# Fitting a nanobody to a methyltransferase surface

A surface that mixes hydrophobic and charged groups poses two problems: a binder must shield the nonpolar side chains from water, yet supply partners for any charges it covers. This was the task on a SAM-dependent methyltransferase from Methanopyri.

Target sequence: MTRSHVVFDVGLYRRLAEELVRDGDVVVEVGAAAGDTTVRLAERAGLVIAFEKSREMFEILRERVEGLDNVVALNEDGFEIGEVLRRTEDVDVVFIDVGGGAQPRLPLALWEAYFRVFEPREIVVRNRRLCRLLGTVEFVEEV

Starting nanobody: DVQLQASGGGSVQAGGSLRLSCVASQNIFGGLITGWYRQVPGSQRERVALIYLDIIVDAGSVEGRFTISRDNAKNSIYLQMNNLKPEDSAVYYCRAKKRRDYWGQGTQVTVSS

Predicted complex (target, then binder):
């Protein structure tokens, strides 16, 4: 059963990157930026597939992960599921931190997409507005 | 539970063609990662082709000679195998995957030189 975590800040996001990844896990990271979280994921993962859509940030990411045999950095949109499937049919952990923070729609859509395709063990999403929206949720069960 | 039934294997001379079929007991192929794998005794299963929605991923080892397709109306996936070589001889398995793996029973393909 998938466990999902929605977090407010990058500090907690990166702590979860260190805590939730098990040796040998296949990890997908969407929104890798400069690779600060990527390198932490790579410490225990068997494979990290890191997406960064910004060309400028991707060049920094690529340099940051140079020499790490277990990281595949892609200058692609994280919605490119085919790029994941080229490399693995199983994904254990997904990390989603996609830019702006102004709209929860993008991180929510990525969350749903990766849950539907892979049902990973863990999903972590960083988005302040999504956290606030989910904080209003009450699951109502009536007969 | 979902049952997968593979068929269409057989013996053929090198250069020939075969079409494998896999029928599911339920309408599942439209929403799952599905594909074909092959295995020679004593080796691990090798992915041959995979389809998910409109995404297709082929193994480099088949060099474009095999084509996977899906027919949702018939709850089926297919593998069209052209220009067969002796090294393609194997048991071919279909697979559907989400949380669970569903495997067909296999169908033998034998290619003689």
């Amino acid at each position: 059963m998938t466990r999902s975590h929605v977090v407010f800040d990058v500090g907690l996001y990166r702590r979860l990157a260190e805590e939730l990844v098990r040796d040998g896990d296949v990890v997908v990271e969407v929104g890798a930026a400069a690779g600060d979280t990527t390198v932490r994921l790579a410490e225990r993962a068997g494979l990290v597939i890191a997406f960064e859509k910004s060309r400028e940030m991707f060049e920094i990411l690529r340099e940051r992960v140079e020499g790490l045999d277990n990281v595949v950095a892609l200058n692609e949109d994280g919605f490119e599921i085919g790029e994941v499937l080229r490399r693995t049919e199983d994904v254990d952990v997904v990390f989603i931190d996609v830019g702006g923070g102004a709209q929860p729609r993008l991180p929510l859509a990525l969350w749903e997409a990766y849950f539907r395709v892979f049902e990973p063990r863990e999903i972590v999403v960083r988005n302040r507005r999504l956290c606030r929206l989910l904080g209003t949720v009450e699951f109502v069960e009536e007969v | 539970d979902v049952q997968l039934q593979a068929s269409g294997g057989g013996s053929v001379q090198a250069g020939g063609s075969l079409r494998l079929s896999c029928v599911a007991s339920q309408n599942i192929f439209g929403g799952l990662i599905t594909g074909w794998y092959r295995q020679v005794p004593g080796s691990q299963r090798e992915r041959v082709a995979l389809i998910y929605l409109d995404i297709i991923v082929d193994a480099g080892s088949v060099e474009g000679r095999f084509t996977i397709s899906r027919d949702n109306a018939k709850n089926s996936i297919y593998l069209q195998m052209n220009n067969l070589k002796p090294e393609d001889s194997a048991v071919y398995y279909c697979r559907a995957k989400k949380r669970r793996d569903y495997w067909g029973q296999g169908t033998q393909v034998t290619v003689s030189s």

Numbering runs sequentially along each chain, without an antibody scheme. The target's helices presented I81, G82, L85, V117 and F118 beside the basic R86 and R116, while its loops carried the acidic E89, D90 and E119.

All structures and outcomes here came from computational prediction, and real binding may differ. A script chose the substitutions, making each candidate from the running best.

## V to I at position 57

In the binder's CDR2, V57 rested against target L85 and R86. When isoleucine was modeled there, the complex was stabilized, and the substitution was kept. I57 touched the same pair, so its extra carbon may have filled the space better. Elsewhere, binder R47 and K97 gained packing against the acidic loop, while I55 lost target I81.

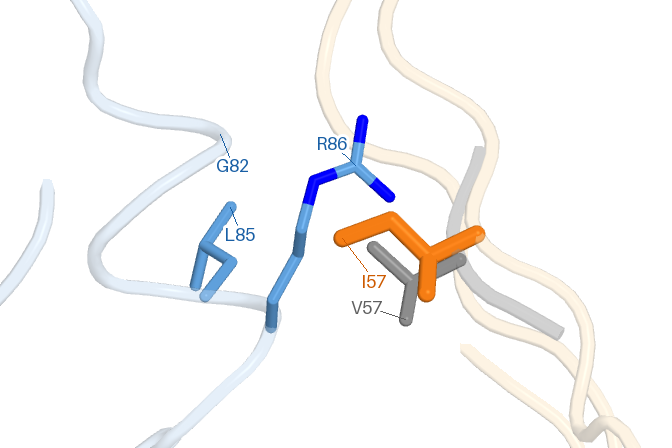
V to I at position 57, with the old side chain gray, the new one orange, and target G82, L85 and R86 blue. The close-ups each come from a single predicted structure, whose polar contacts are dashed; a bond that most other predictions lack is treated as absent in the text.

## R to Y at position 99

R99 in CDR3 touched target M1 and formed a salt bridge with E119. The tyrosine candidate was a predicted regression from the running best and was dropped. Y99 still lay against E119, but losing the charge pairing and the M1 contact probably accounted for the cost.

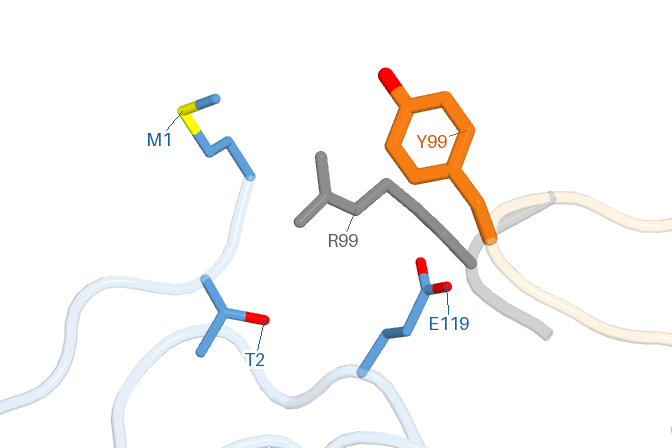
R to Y at position 99, with target M1, T2 and E119.

## I to L at position 55

I55 in CDR2 lay against target G82. The leucine variant showed essentially unchanged predicted binding and was not retained. L55 met target L85 instead, binder Y52 gained a hydrogen bond to target R116, and binder I33 lost target V117. These shifts may have offset one another.

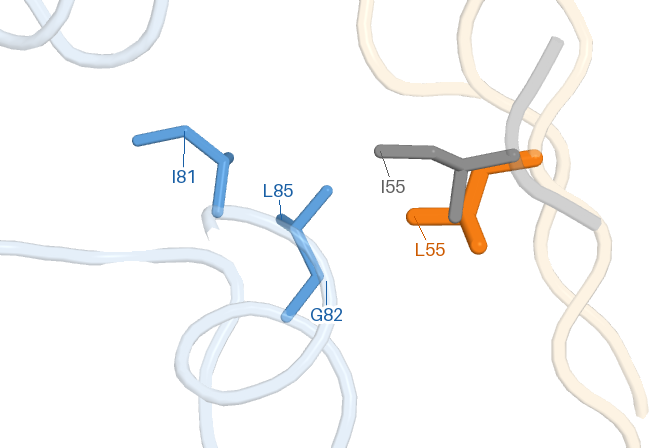
I to L at position 55, with target I81, G82 and L85.

## L to G at position 53

L53 in CDR2 had no persistent contact with the target. With glycine there, the binder was predicted to outperform the running best and replaced it. G53 made no lasting contact either, but nearby I55 now reached target I81 and L85. Glycine's backbone freedom may have let the loop settle against the helix.

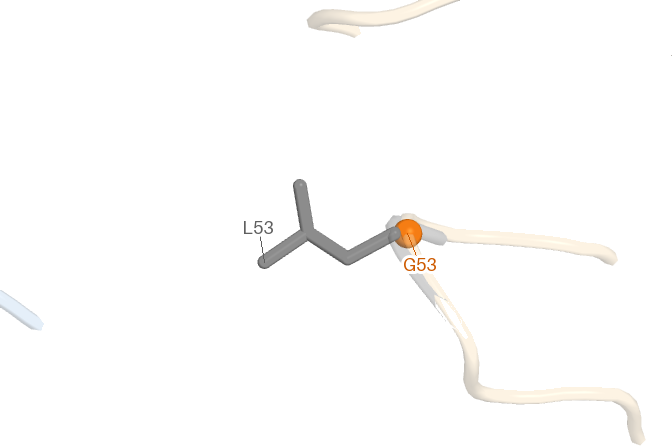
L to G at position 53, with no target residue close enough to draw.

## Y to D at position 52

In the running best, Y52 of CDR2 covered target L85 and V117 and hydrogen-bonded to R116. When aspartate was modeled, the complex was strongly destabilized, so tyrosine stayed. No reliable binding arrangement emerged. Although aspartate can pair with arginine, exchanging a broad ring for a small charged group probably suited the hydrophobic patch poorly.

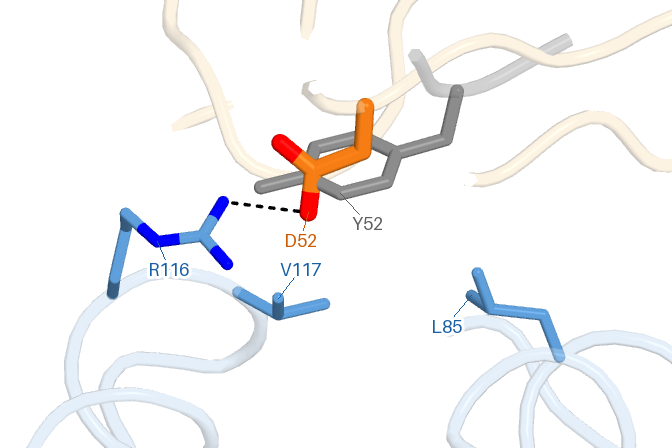
Y to D at position 52, with target L85, R116 and V117.

## G to A at position 30

G30 in CDR1 lacked a regular partner on the target. Alanine brought no appreciable computed change from the running best and was set aside. Its methyl group found no partner either.

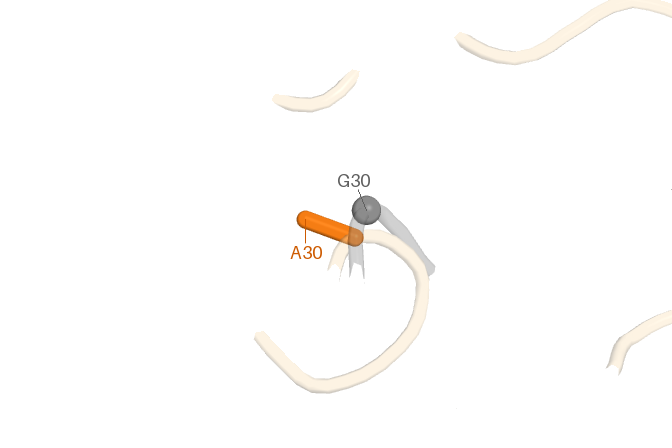
G to A at position 30, with no target residue in range.

## R to D at position 100

R100 in CDR3 did not consistently touch the target. The aspartate variant showed about the same predicted binding, and arginine remained. D100 was also unengaged, suggesting that charge mattered little here.

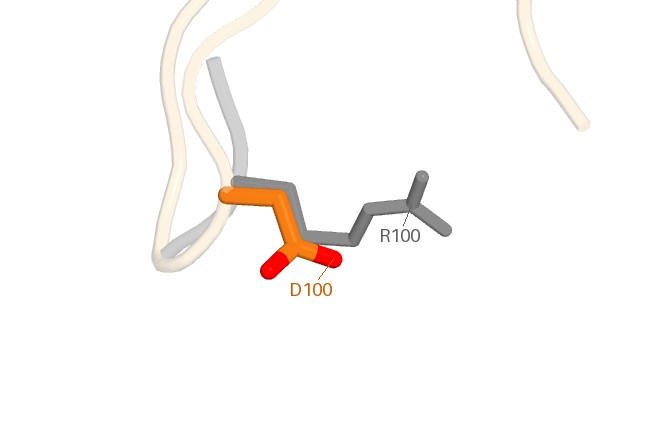
R to D at position 100, with no target residue near enough to show.

## T to S at position 34 and D to L at position 58

Neither T34 in CDR1 nor D58 in CDR2 held a stable target contact. The doubly substituted binder outperformed the running best in the prediction, and both changes were carried forward. S34 and L58 added no steady contacts, leaving the gain unexplained and attributable only to the pair.

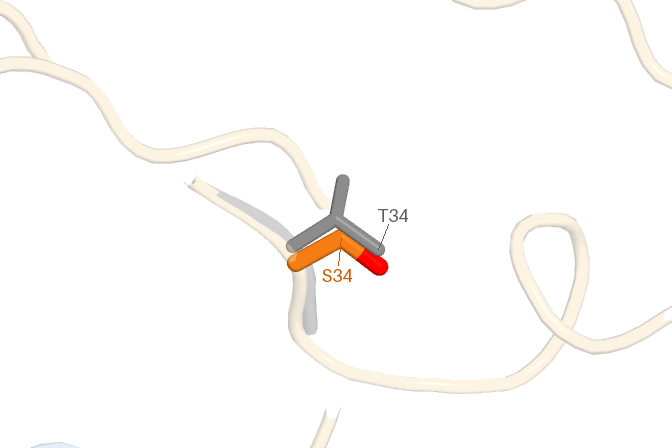
T to S at position 34, with no target residue within drawing distance.

## L to I at position 50 and K to Y at position 98

L50 in CDR2 touched target L85 and E89, while K98 in CDR3 lay against target E119 and hydrogen-bonded to the backbone of R116. Modeling both substitutions greatly destabilized the complex, and neither was kept.

I50 retained only E89, and Y98 had no lasting contact. Binder K97 and R99 lost hydrogen bonds to the target backbone, although R47 gained one and R99 formed a salt bridge with target E119. Poorer coverage of L85, loss of the flexible lysine near an acidic loop, or both could have been responsible.

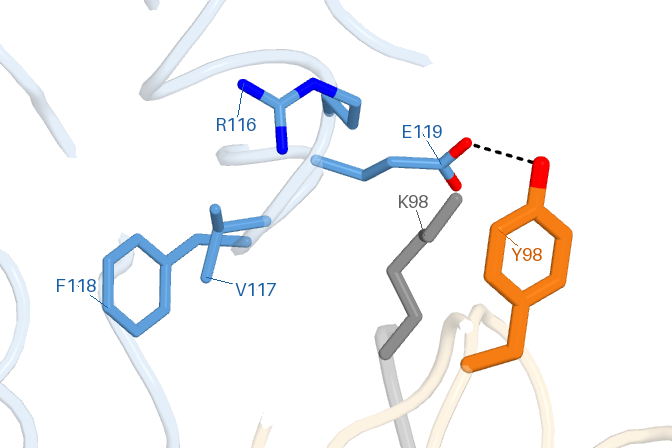
K to Y at position 98, with target R116, V117, F118 and E119.

## L to F at position 50 and Y to F at position 52

Binder L50 sat against target L85 and E89, and binder Y52 touched V117 while hydrogen-bonding to R116. This candidate was a large predicted regression from the running best and was discarded. It could not be placed on the target with confidence. A ring at position 50 may have crowded the interface, and F52 lacked tyrosine's hydrogen-bonding hydroxyl, but the two effects could not be separated.

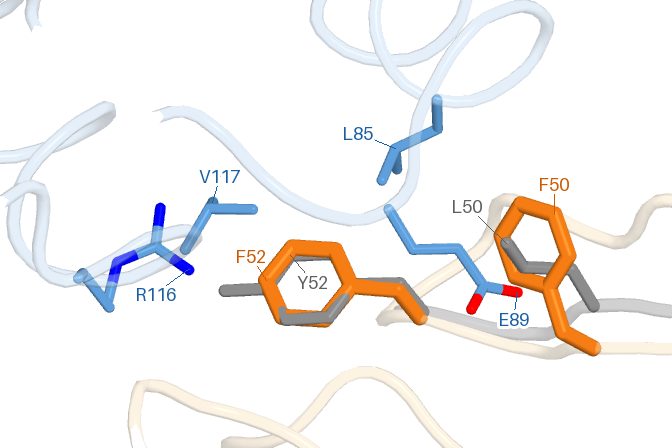
L to F at position 50 and Y to F at position 52, with target L85, E89, R116 and V117.

## L to H at position 32 and D to S at position 101

L32 in CDR1 and D101 in CDR3 had no consistent target partners. The variant showed improved predicted binding and became the running best. H32 and S101 likewise had none. Binder K97 gained packing against target D90, while K97 and K98 lost hydrogen bonds to the target backbone. These mixed changes did not explain the gain, and neither substitution was tested alone.

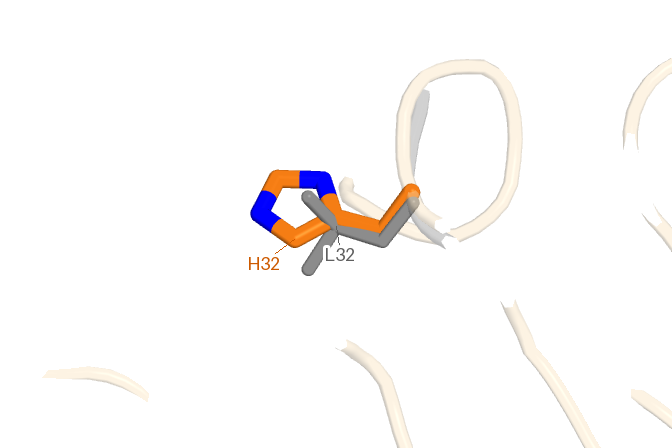
L to H at position 32, with no target residue close enough to appear.

## I to Y at position 33 and I to V at position 57

I33 in CDR1 spanned target L85, E89, V117 and F118, while binder I57 met L85 and R86. With both replaced, the binder was predicted to fall far short of the running best, so the isoleucines stayed.

Y33 lost V117 and F118, V57 lost L85, and binder L50 and K97 lost packing against the acidic loop. Valine had already been less favorable at position 57, and tyrosine may have added to the cost by fitting poorly between the target's helices.

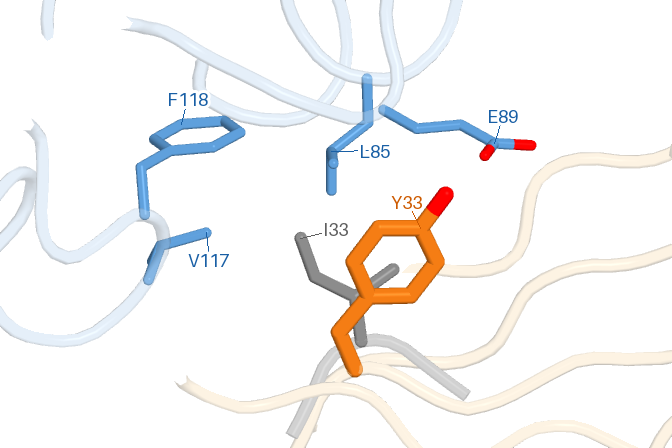
I to Y at position 33, with target L85, E89, V117 and F118.

## G to A at position 30, in a new background

Binder G30, now near H32 and S34, still made no sustained target contact. When alanine was modeled again, the complex was essentially unaffected, and glycine was retained. A30 remained unengaged, suggesting that the loop simply tolerated a methyl group.

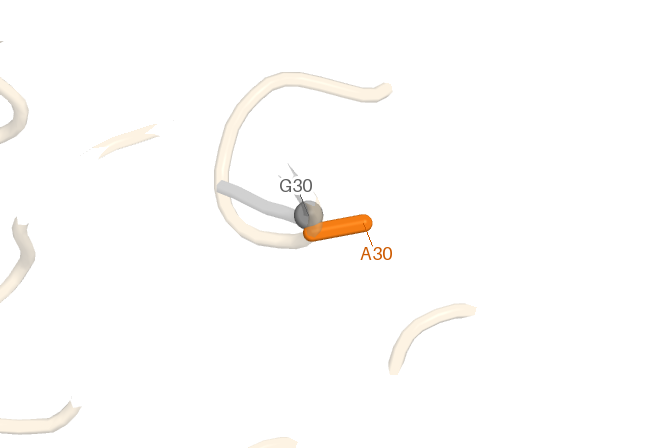
G to A at position 30, with no target residue near enough to draw.

## I to V at position 28

I28 in CDR1 had no enduring contact with the target. Valine registered as little or no predicted change from the running best and was not adopted. V28 had none either, so the missing carbon probably cost no interface packing.

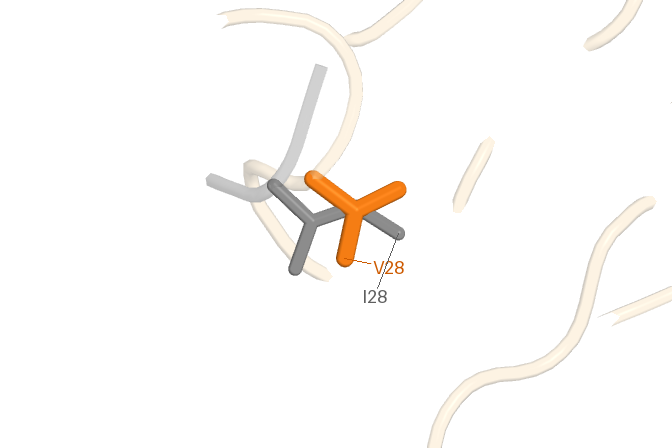
I to V at position 28, with no target residue in range.

## R to D at position 100, in a new background

Binder R100 still lacked a steady target partner. The aspartate variant again showed roughly unchanged predicted binding and was left behind. D100 acquired no partner, consistent with a side chain lying outside the interface.

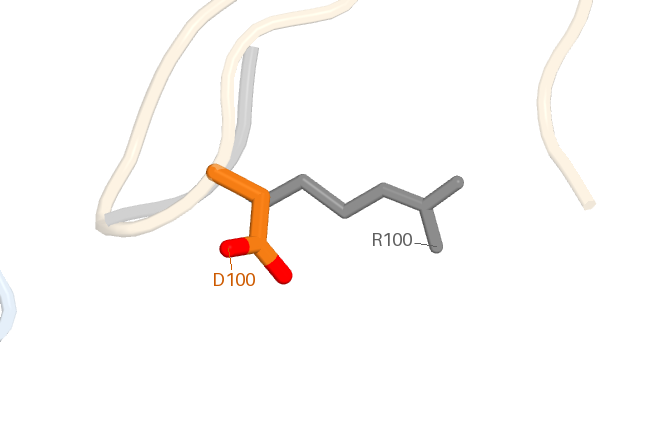
R to D at position 100, with no target residue close enough to show.

## The resulting design

The overall best sequence: DVQLQASGGGSVQAGGSLRLSCVASQNIFGGHISGWYRQVPGSQRERVALIYGDIIILAGSVEGRFTISRDNAKNSIYLQMNNLKPEDSAVYYCRAKKRRSYWGQGTQVTVSS

It carried H32, S34, G53, I57, L58 and S101. Its predicted binding was far better than that of the starting nanobody, and its interface was modeled with confidence.

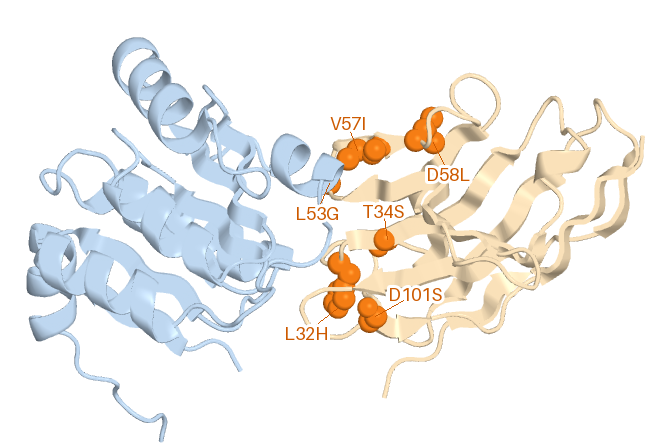
The whole final complex, with the target pale blue, the binder pale orange, and side chains that differ from the start as orange spheres.

## What this target asked of a binder

The predictions favored aliphatic side chains over the target's helices. Binder I33, L50, I55 and I57 converged on target L85, with I33 also reaching V117 and F118. Isoleucine was preferred to valine at position 57, whereas leucine served about equally at 55. Binder Y52 combined packing against target V117 with a hydrogen bond to R116.

At the acidic loops, the favored design offered basic and hydrogen-bonding groups. Binder R47 and R95 formed salt bridges with target E89, Y37 hydrogen-bonded to it, and K97 paired with target D90, though these positions were never varied. Binder K98 lay against target E119. Arginine was preferred to tyrosine at position 99, even though it ended up against target R121 without its earlier salt bridge.

The predictions disfavored aspartate at binder position 52 and the pairs I50 with Y98, F50 with F52, and Y33 with V57, each of which placed a new aromatic ring at an established contact. Apart from I57, every retained substitution lay outside the steady contacts. The models thus favored preserving the hydrophobic center and its charged border while adjusting the surrounding loops.